Student: The target is 2-amino-4-hydroxy-6-hydroxymethyldihydropteridine pyrophosphokinase from Bacteroidota.

Target sequence: MIDKGLKVALHTVYLSLGSNIGNRKRNMRDAVRYLEANVGTVLRQSDLLETEPWGFASPNLFINMCVCIETPLLPQQLLEVTQAIERKMGRTEKSVGEQYADRIIDIDILLYDSLQIDEPNLQIPHPFMHERDFVMIPLRQILK

Starting minibinder: MSEVERRLEGRLKGFARVAMGMIFDELGIDVDAFRKVSSSYRRDGNVLRYRVLYRNDEGREVPVHARMTVDDDQKPIEFTLRLRIQ

In silico complex, binder last:
Amino acid sequence: MIDKGLKVALHTVYLSLGSNIGNRKRNMRDAVRYLEANVGTVLRQSDLLETEPWGFASPNLFINMCVCIETPLLPQQLLEVTQAIERKMGRTEKSVGEQYADRIIDIDILLYDSLQIDEPNLQIPHPFMHERDFVMIPLRQILK
Amino acid sequence: MSEVERRLEGRLKGFARVAMGMIFDELGIDVDAFRKVSSSYRRDGNVLRYRVLYRNDEGREVPVHARMTVDDDQKPIEFTLRLRIQ
Repeated sequence: MIDKGLKVALHTVYLSLGSNIGNRKRNMRDAVRYLEANVGTVLRQSDLLETEPWGFASPNLFINMCVCIETPLLPQQLLEVTQAIERKMGRTEKSVGEQYADRIIDIDILLYDSLQIDEPNLQIPHPFMHERDFVMIPLRQILK
Repeated sequence: MSEVERRLEGRLKGFARVAMGMIFDELGIDVDAFRKVSSSYRRDGNVLRYRVLYRNDEGREVPVHARMTVDDDQKPIEFTLRLRIQ
């Protein structure tokens, strides 16, 4: 018999989603479903934005969106869960290393409450987000 | 049922599912092997309670009790979850 309890605060987080292969709109809908099931309540979603690939050559255009989620997950747990969703949906190995590649789904953590986190595997606010229109345009639609 | 109450119930249920997944992950147990059998929801003042029973194909049961407290403006301020694996 295992008996476990958990007491947590609820946190407001902002994520960026991107897709440029396969049925991109279905990929976005599936990602939101996985996020609601595994991360928390989606409070707001931006419109989809279509953009050229950033940092590599590809004939495949991206679509991007941002979501605001209320979650009991801590920052490292949130990172682990979003990475698990990417793997389950089939992120390619070429997204590892110095070169970006085509992706069924990318999920990036932008903001977590008002925290600043600078760990080797996790930086919040996301570095360079302010310089990326494919992040900032949808994010501004849902920021409060 | 008011729109505010509907949203709070949905949030409590969502948080319960996420917190259950966190505990199962720590224990190495596949949460996707379990299905909801029954559930109930009750609000008692500023305390919202959700009880749900999960079961897998082997008949293993997990009763889950979730509680959320809201302030006078109906903003969630606390969430707890307790479960047992039988």

Tutor: All the structures and binding effects we discuss are computed predictions, not measurements.

Student: What does the binder change Q86R do?

Tutor: Predicted binding is unchanged, so the starting design remains the incumbent. At the binder's tail, neither glutamine nor arginine keeps a lasting contact with the target.

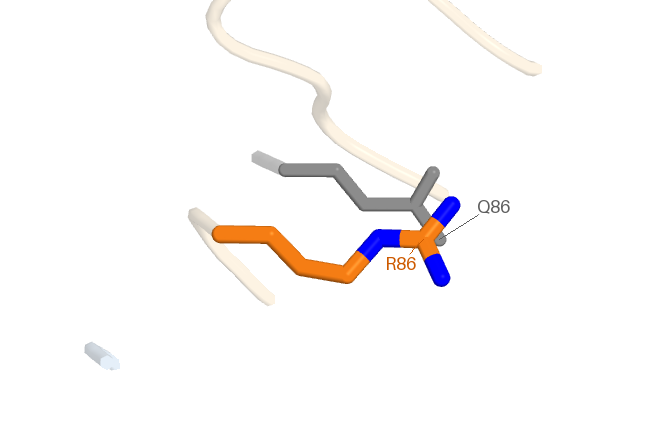
Q86R, with the old side chain gray and the new one orange; target residues, blue in close-ups, are too distant to appear here. These views use one predicted model apiece and draw its polar contacts as dashes; the text counts only contacts that most of the models share.

Student: And L27F/L81F?

Tutor: Predicted affinity stays about level, and neither change is kept. In helix 1, F27 rests on target I2 just as leucine does. In strand 4, F81 keeps the backbone hydrogen bond to target L6 and adds packing against it, without an evident net benefit.

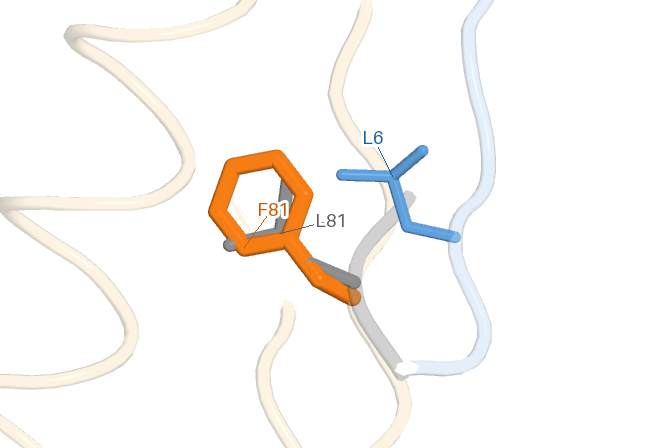
L81F beside target L6.

Student: What about F15W/E78R?

Tutor: Predicted binding is weaker. The incumbent's helix residue F15 nestles against target L10, E70 and P72, while its strand residue E78 forms a salt bridge with target K7. The variant cannot be placed reliably, but tryptophan may be too bulky, and arginine may repel the lysine.

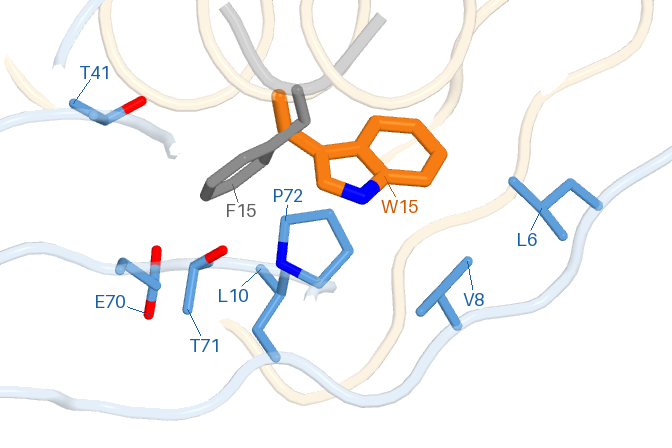
F15W near target L10, E70 and P72.

Student: How does R17L/V18N fare?

Tutor: Predicted affinity falls sharply, and the binding mode becomes uncertain. In the incumbent's helix, R17 touches target A37, and V18 sits among target N38, V39, P72 and L73. Burying polar asparagine in that largely nonpolar patch is plausibly costly, though R17L may contribute.

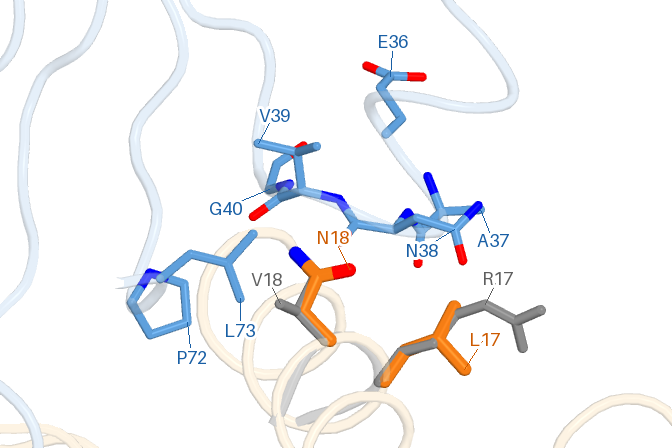
R17L/V18N laid onto the earlier design's pose, near target A37, V39, P72 and L73.

Student: What happens with F79L/R84I?

Tutor: Predicted binding is stronger, and this variant becomes the incumbent. Both changes lie in strand 4. L79 retains the backbone bond to target V8 and packing on L10, though it loses packing on V8. Where R84 only grazes the target, I84 lies against its M1 and D3. Isoleucine also suits strands, so it may steady the pairing, but the two effects are not separated.

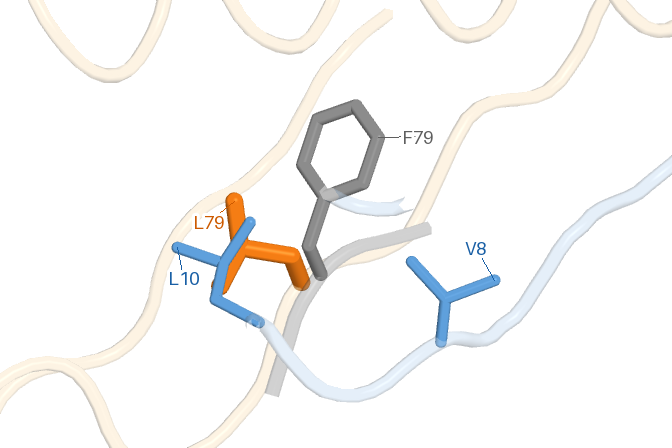
F79L beside target V8 and L10.

Student: And L27K alone?

Tutor: It is predicted to weaken binding. Lysine still reaches target I2, so the contacts do not readily explain the loss. A charged side chain is probably a poorer partner than leucine for that hydrophobic residue.

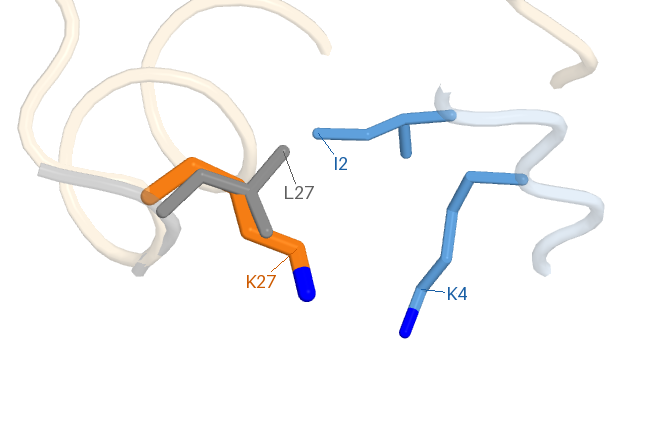
L27K near target I2 and K4.

Student: What does R17M/I85A do?

Tutor: Predicted binding is greatly reduced, with no dependable model of the complex. The incumbent's R17 hydrogen-bonds to the backbone of target E36, which methionine's side chain cannot do. Binder I85 pairs with target I2 through the backbone. Alanine could keep that bond but favors strands less, so either change could be responsible.

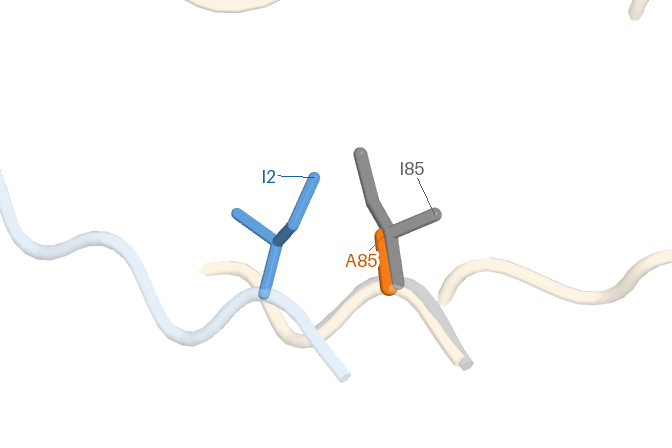
I85A laid onto the earlier design's pose, beside target I2.

Student: How about R7A/R82Y?

Tutor: Predicted affinity falls. Helix position 7 has no stable target contact with either side chain. On the strand, Y82 trades a salt bridge with target D3 for packing on K4 and G5, while binder T80 loses touch with target K7. Tyrosine may fit poorly, or R7A may act indirectly.

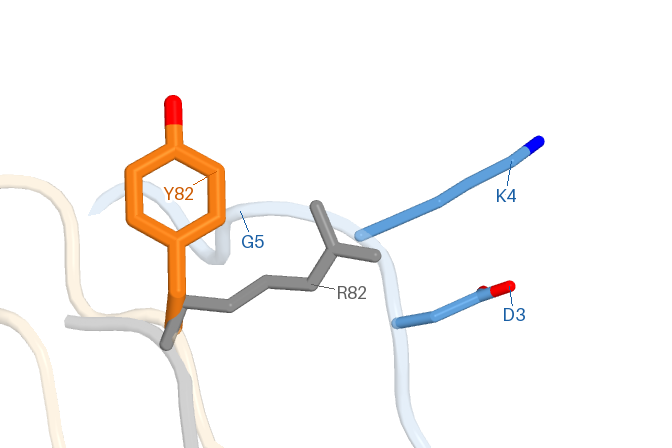
R82Y near target D3, K4 and G5.

Student: And M22L/I84G?

Tutor: This pair is predicted to diminish binding. Helix residue L22 keeps methionine's contact with target L73 but loses P72. G84 gives up isoleucine's packing on target M1 and D3, and glycine's flexibility may also loosen the strand.

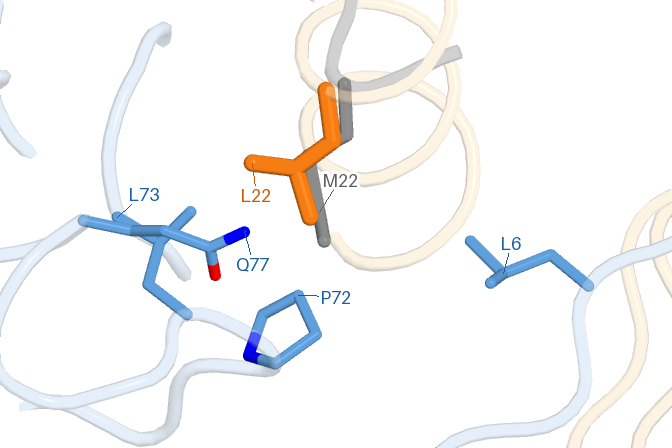
M22L near target L6, P72, L73 and Q77.

Student: What does R82H do?

Tutor: Predicted binding is essentially unchanged, and the incumbent stays. Histidine loses the salt bridge to target D3 and only brushes K4 and G5. That bridge therefore seems dispensable, and its loss alone is unlikely to explain R7A/R82Y.

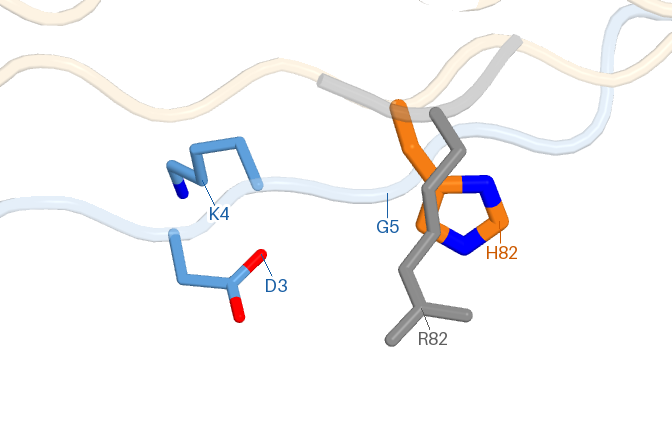
R82H near target D3, K4 and G5.

Student: What about R11M/L83E?

Tutor: Predicted binding is far weaker, and the variant has no trustworthy placement. R11M removes a helix arginine that leans on target T41 and forms a salt bridge with E70. L83E puts a charge where leucine packs against target K4 within the strand pairing. Either could be damaging.

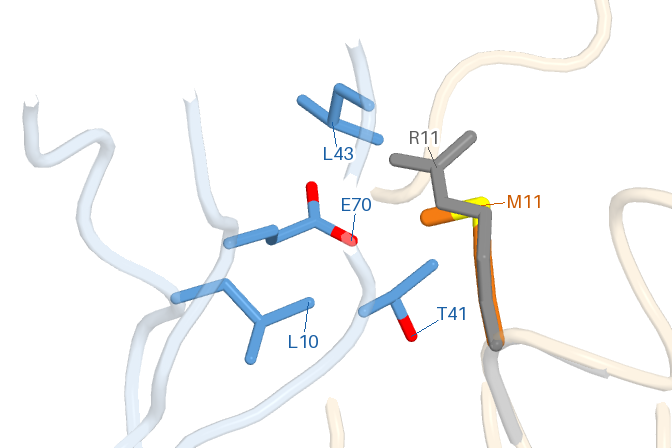
R11M laid onto the earlier design's pose, near target T41 and E70.

Student: And L79F/T80E?

Tutor: Predicted affinity holds steady, so the incumbent keeps L79 and T80. Phenylalanine shifts the packing from target L10 to V8, with the backbone bond intact. The new glutamate touches target K7, as threonine does, without forming a salt bridge. Position 79 appears to accept either hydrophobic residue, hinting that R84I matters more in F79L/R84I.

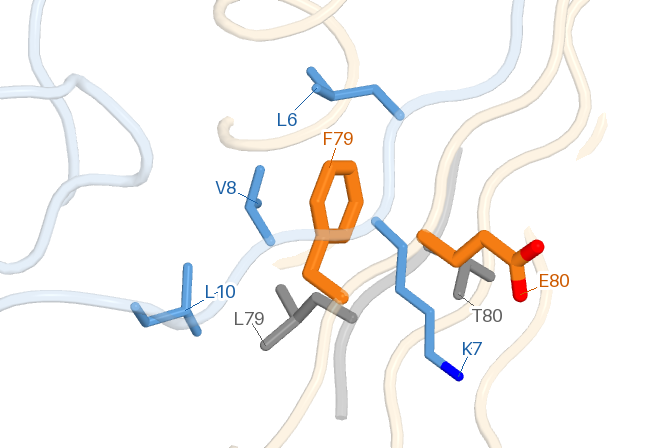
L79F/T80E alongside target L6, K7, V8 and L10.

Student: How does V18I fare?

Tutor: Predicted affinity rises, and I18 is carried forward. It meets the same target residues as valine: N38, V39, P72 and L73. Its extra carbon probably fills that patch more snugly. Nearby, binder F15 shifts from target V8 to L10 and E70, and binder A19 now touches V8.

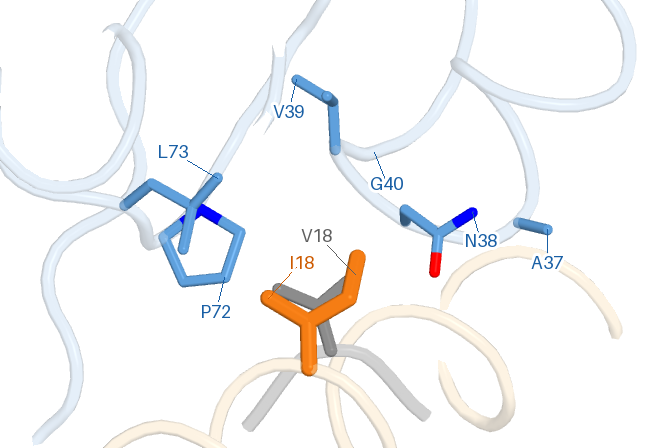
V18I among target N38, V39, P72 and L73.

Student: What about A19M?

Tutor: It is predicted to boost binding, and joins the incumbent. From this helix position, alanine reaches only target V8, whereas methionine spans L6, V8 and P72. A long, flexible, nonpolar side chain seems to cover hydrophobic surface that alanine leaves open.

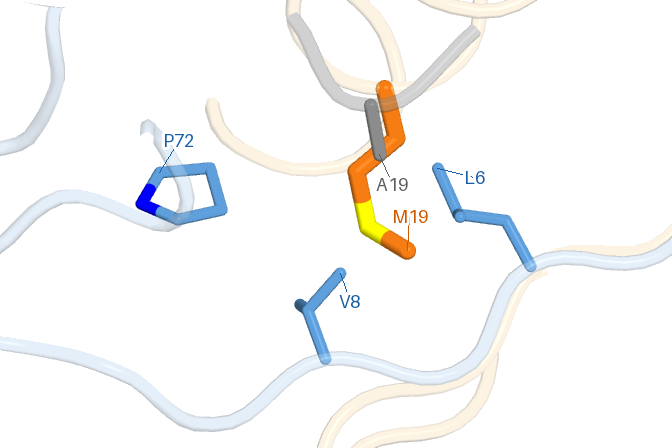
A19M near target L6, V8 and P72.

Student: And F15H/M22V?

Tutor: Predicted binding is improved, making this the incumbent. H15 preserves the ring's packing on target L10, E70 and P72 and adds a hydrogen bond to E70. V22 gives up methionine's packing on target L6 and L73. Elsewhere, binder I77 gains a backbone bond to target L10, extending the strand pairing, while binder E78 loses its salt bridge to target K7. A polar ring plausibly suits the mixed surface around position 15, but neither change is tested alone.

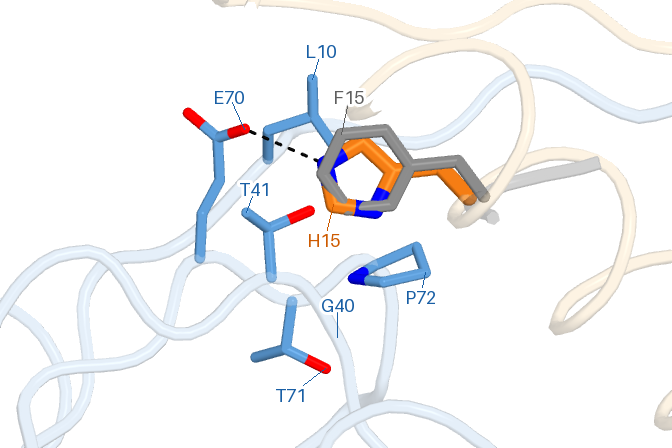
F15H near target L10, E70 and P72.

Student: What does H15R do?

Tutor: Predicted affinity falls steeply, so H15 stays. The local contacts do not explain this: arginine keeps the packing, hydrogen-bonds to target T41 and forms a salt bridge with E70. However, binder M19 and I23 both lose target L6, and binder D25 approaches the like-charged target E80. Accommodating the longer side chain may displace the helix.

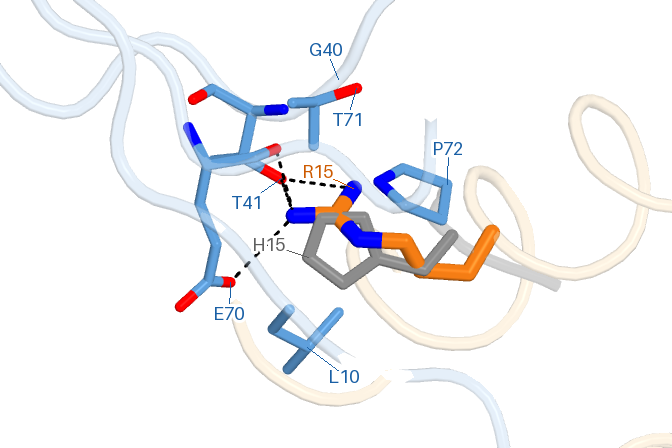
H15R near target L10, T41, E70 and P72.

Student: How about R11Y/L27R?

Tutor: Predicted binding is much weaker. Y11 touches target L10 and replaces the salt bridge to E70 with a hydrogen bond, while binder H15 loses its hold on E70. R27 still meets target I2, but puts a charge beside it, as L27K does. Both changes may contribute.

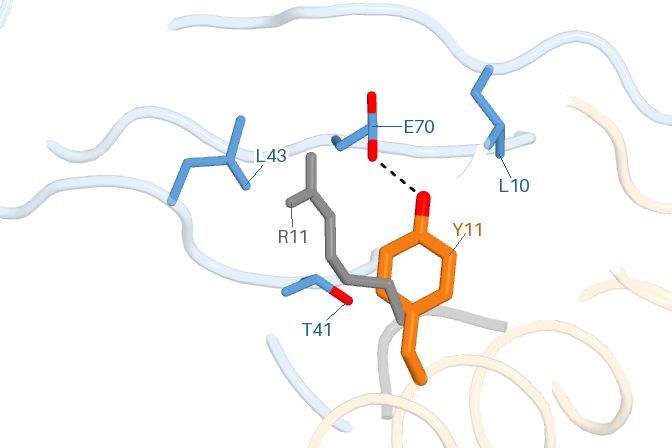
R11Y near target L10, T41, L43 and E70.

Student: Which design is best overall?

Tutor: The incumbent carrying F15H/V18I/A19M/M22V/F79L/R84I, whose predicted binding is far stronger than the starting design's, with a confidently modelled interface.

Its sequence: MSEVERRLEGRLKGHARIMMGVIFDELGIDVDAFRKVSSSYRRDGNVLRYRVLYRNDEGREVPVHARMTVDDDQKPIELTLRLIIQ

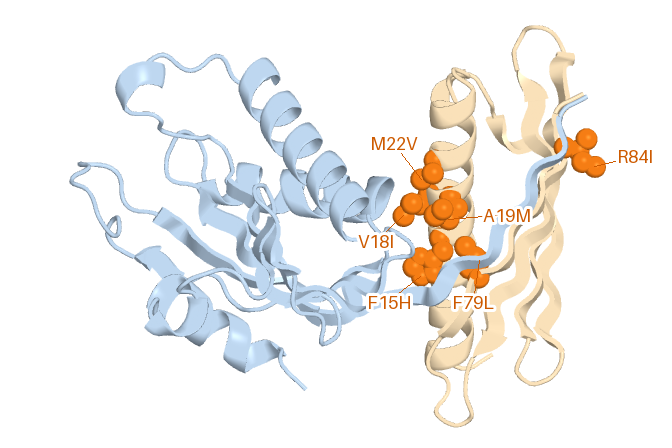
The whole final complex, with the target pale blue, the binder pale orange and side chains that differ from the start as orange spheres.

Student: So what does this target want from a binder?

Tutor: The predictions favor a strand and a helix working together. Binder positions 77, 79, 81, 83 and 85 pair through the backbone with target L10, V8, L6, K4 and I2. They carry hydrophobic side chains, as does the neighboring I84, while the salt bridge from position 82 appears optional.

On the binder's helix, they favor isoleucine at 18 against target V39, P72 and L73, methionine at 19 against L6 and P72, and a nonpolar residue at 27 against I2. Target E70 appears best served by arginine at 11 and histidine at 15.

The clearest things to avoid are arginine at 15, despite its extra polar contacts, and positive charge at 27. Paired changes also argue, less directly, against tryptophan at 15, a polar residue at 18, replacing R11 or R17, adding charge at 83, and trimming I84 or I85.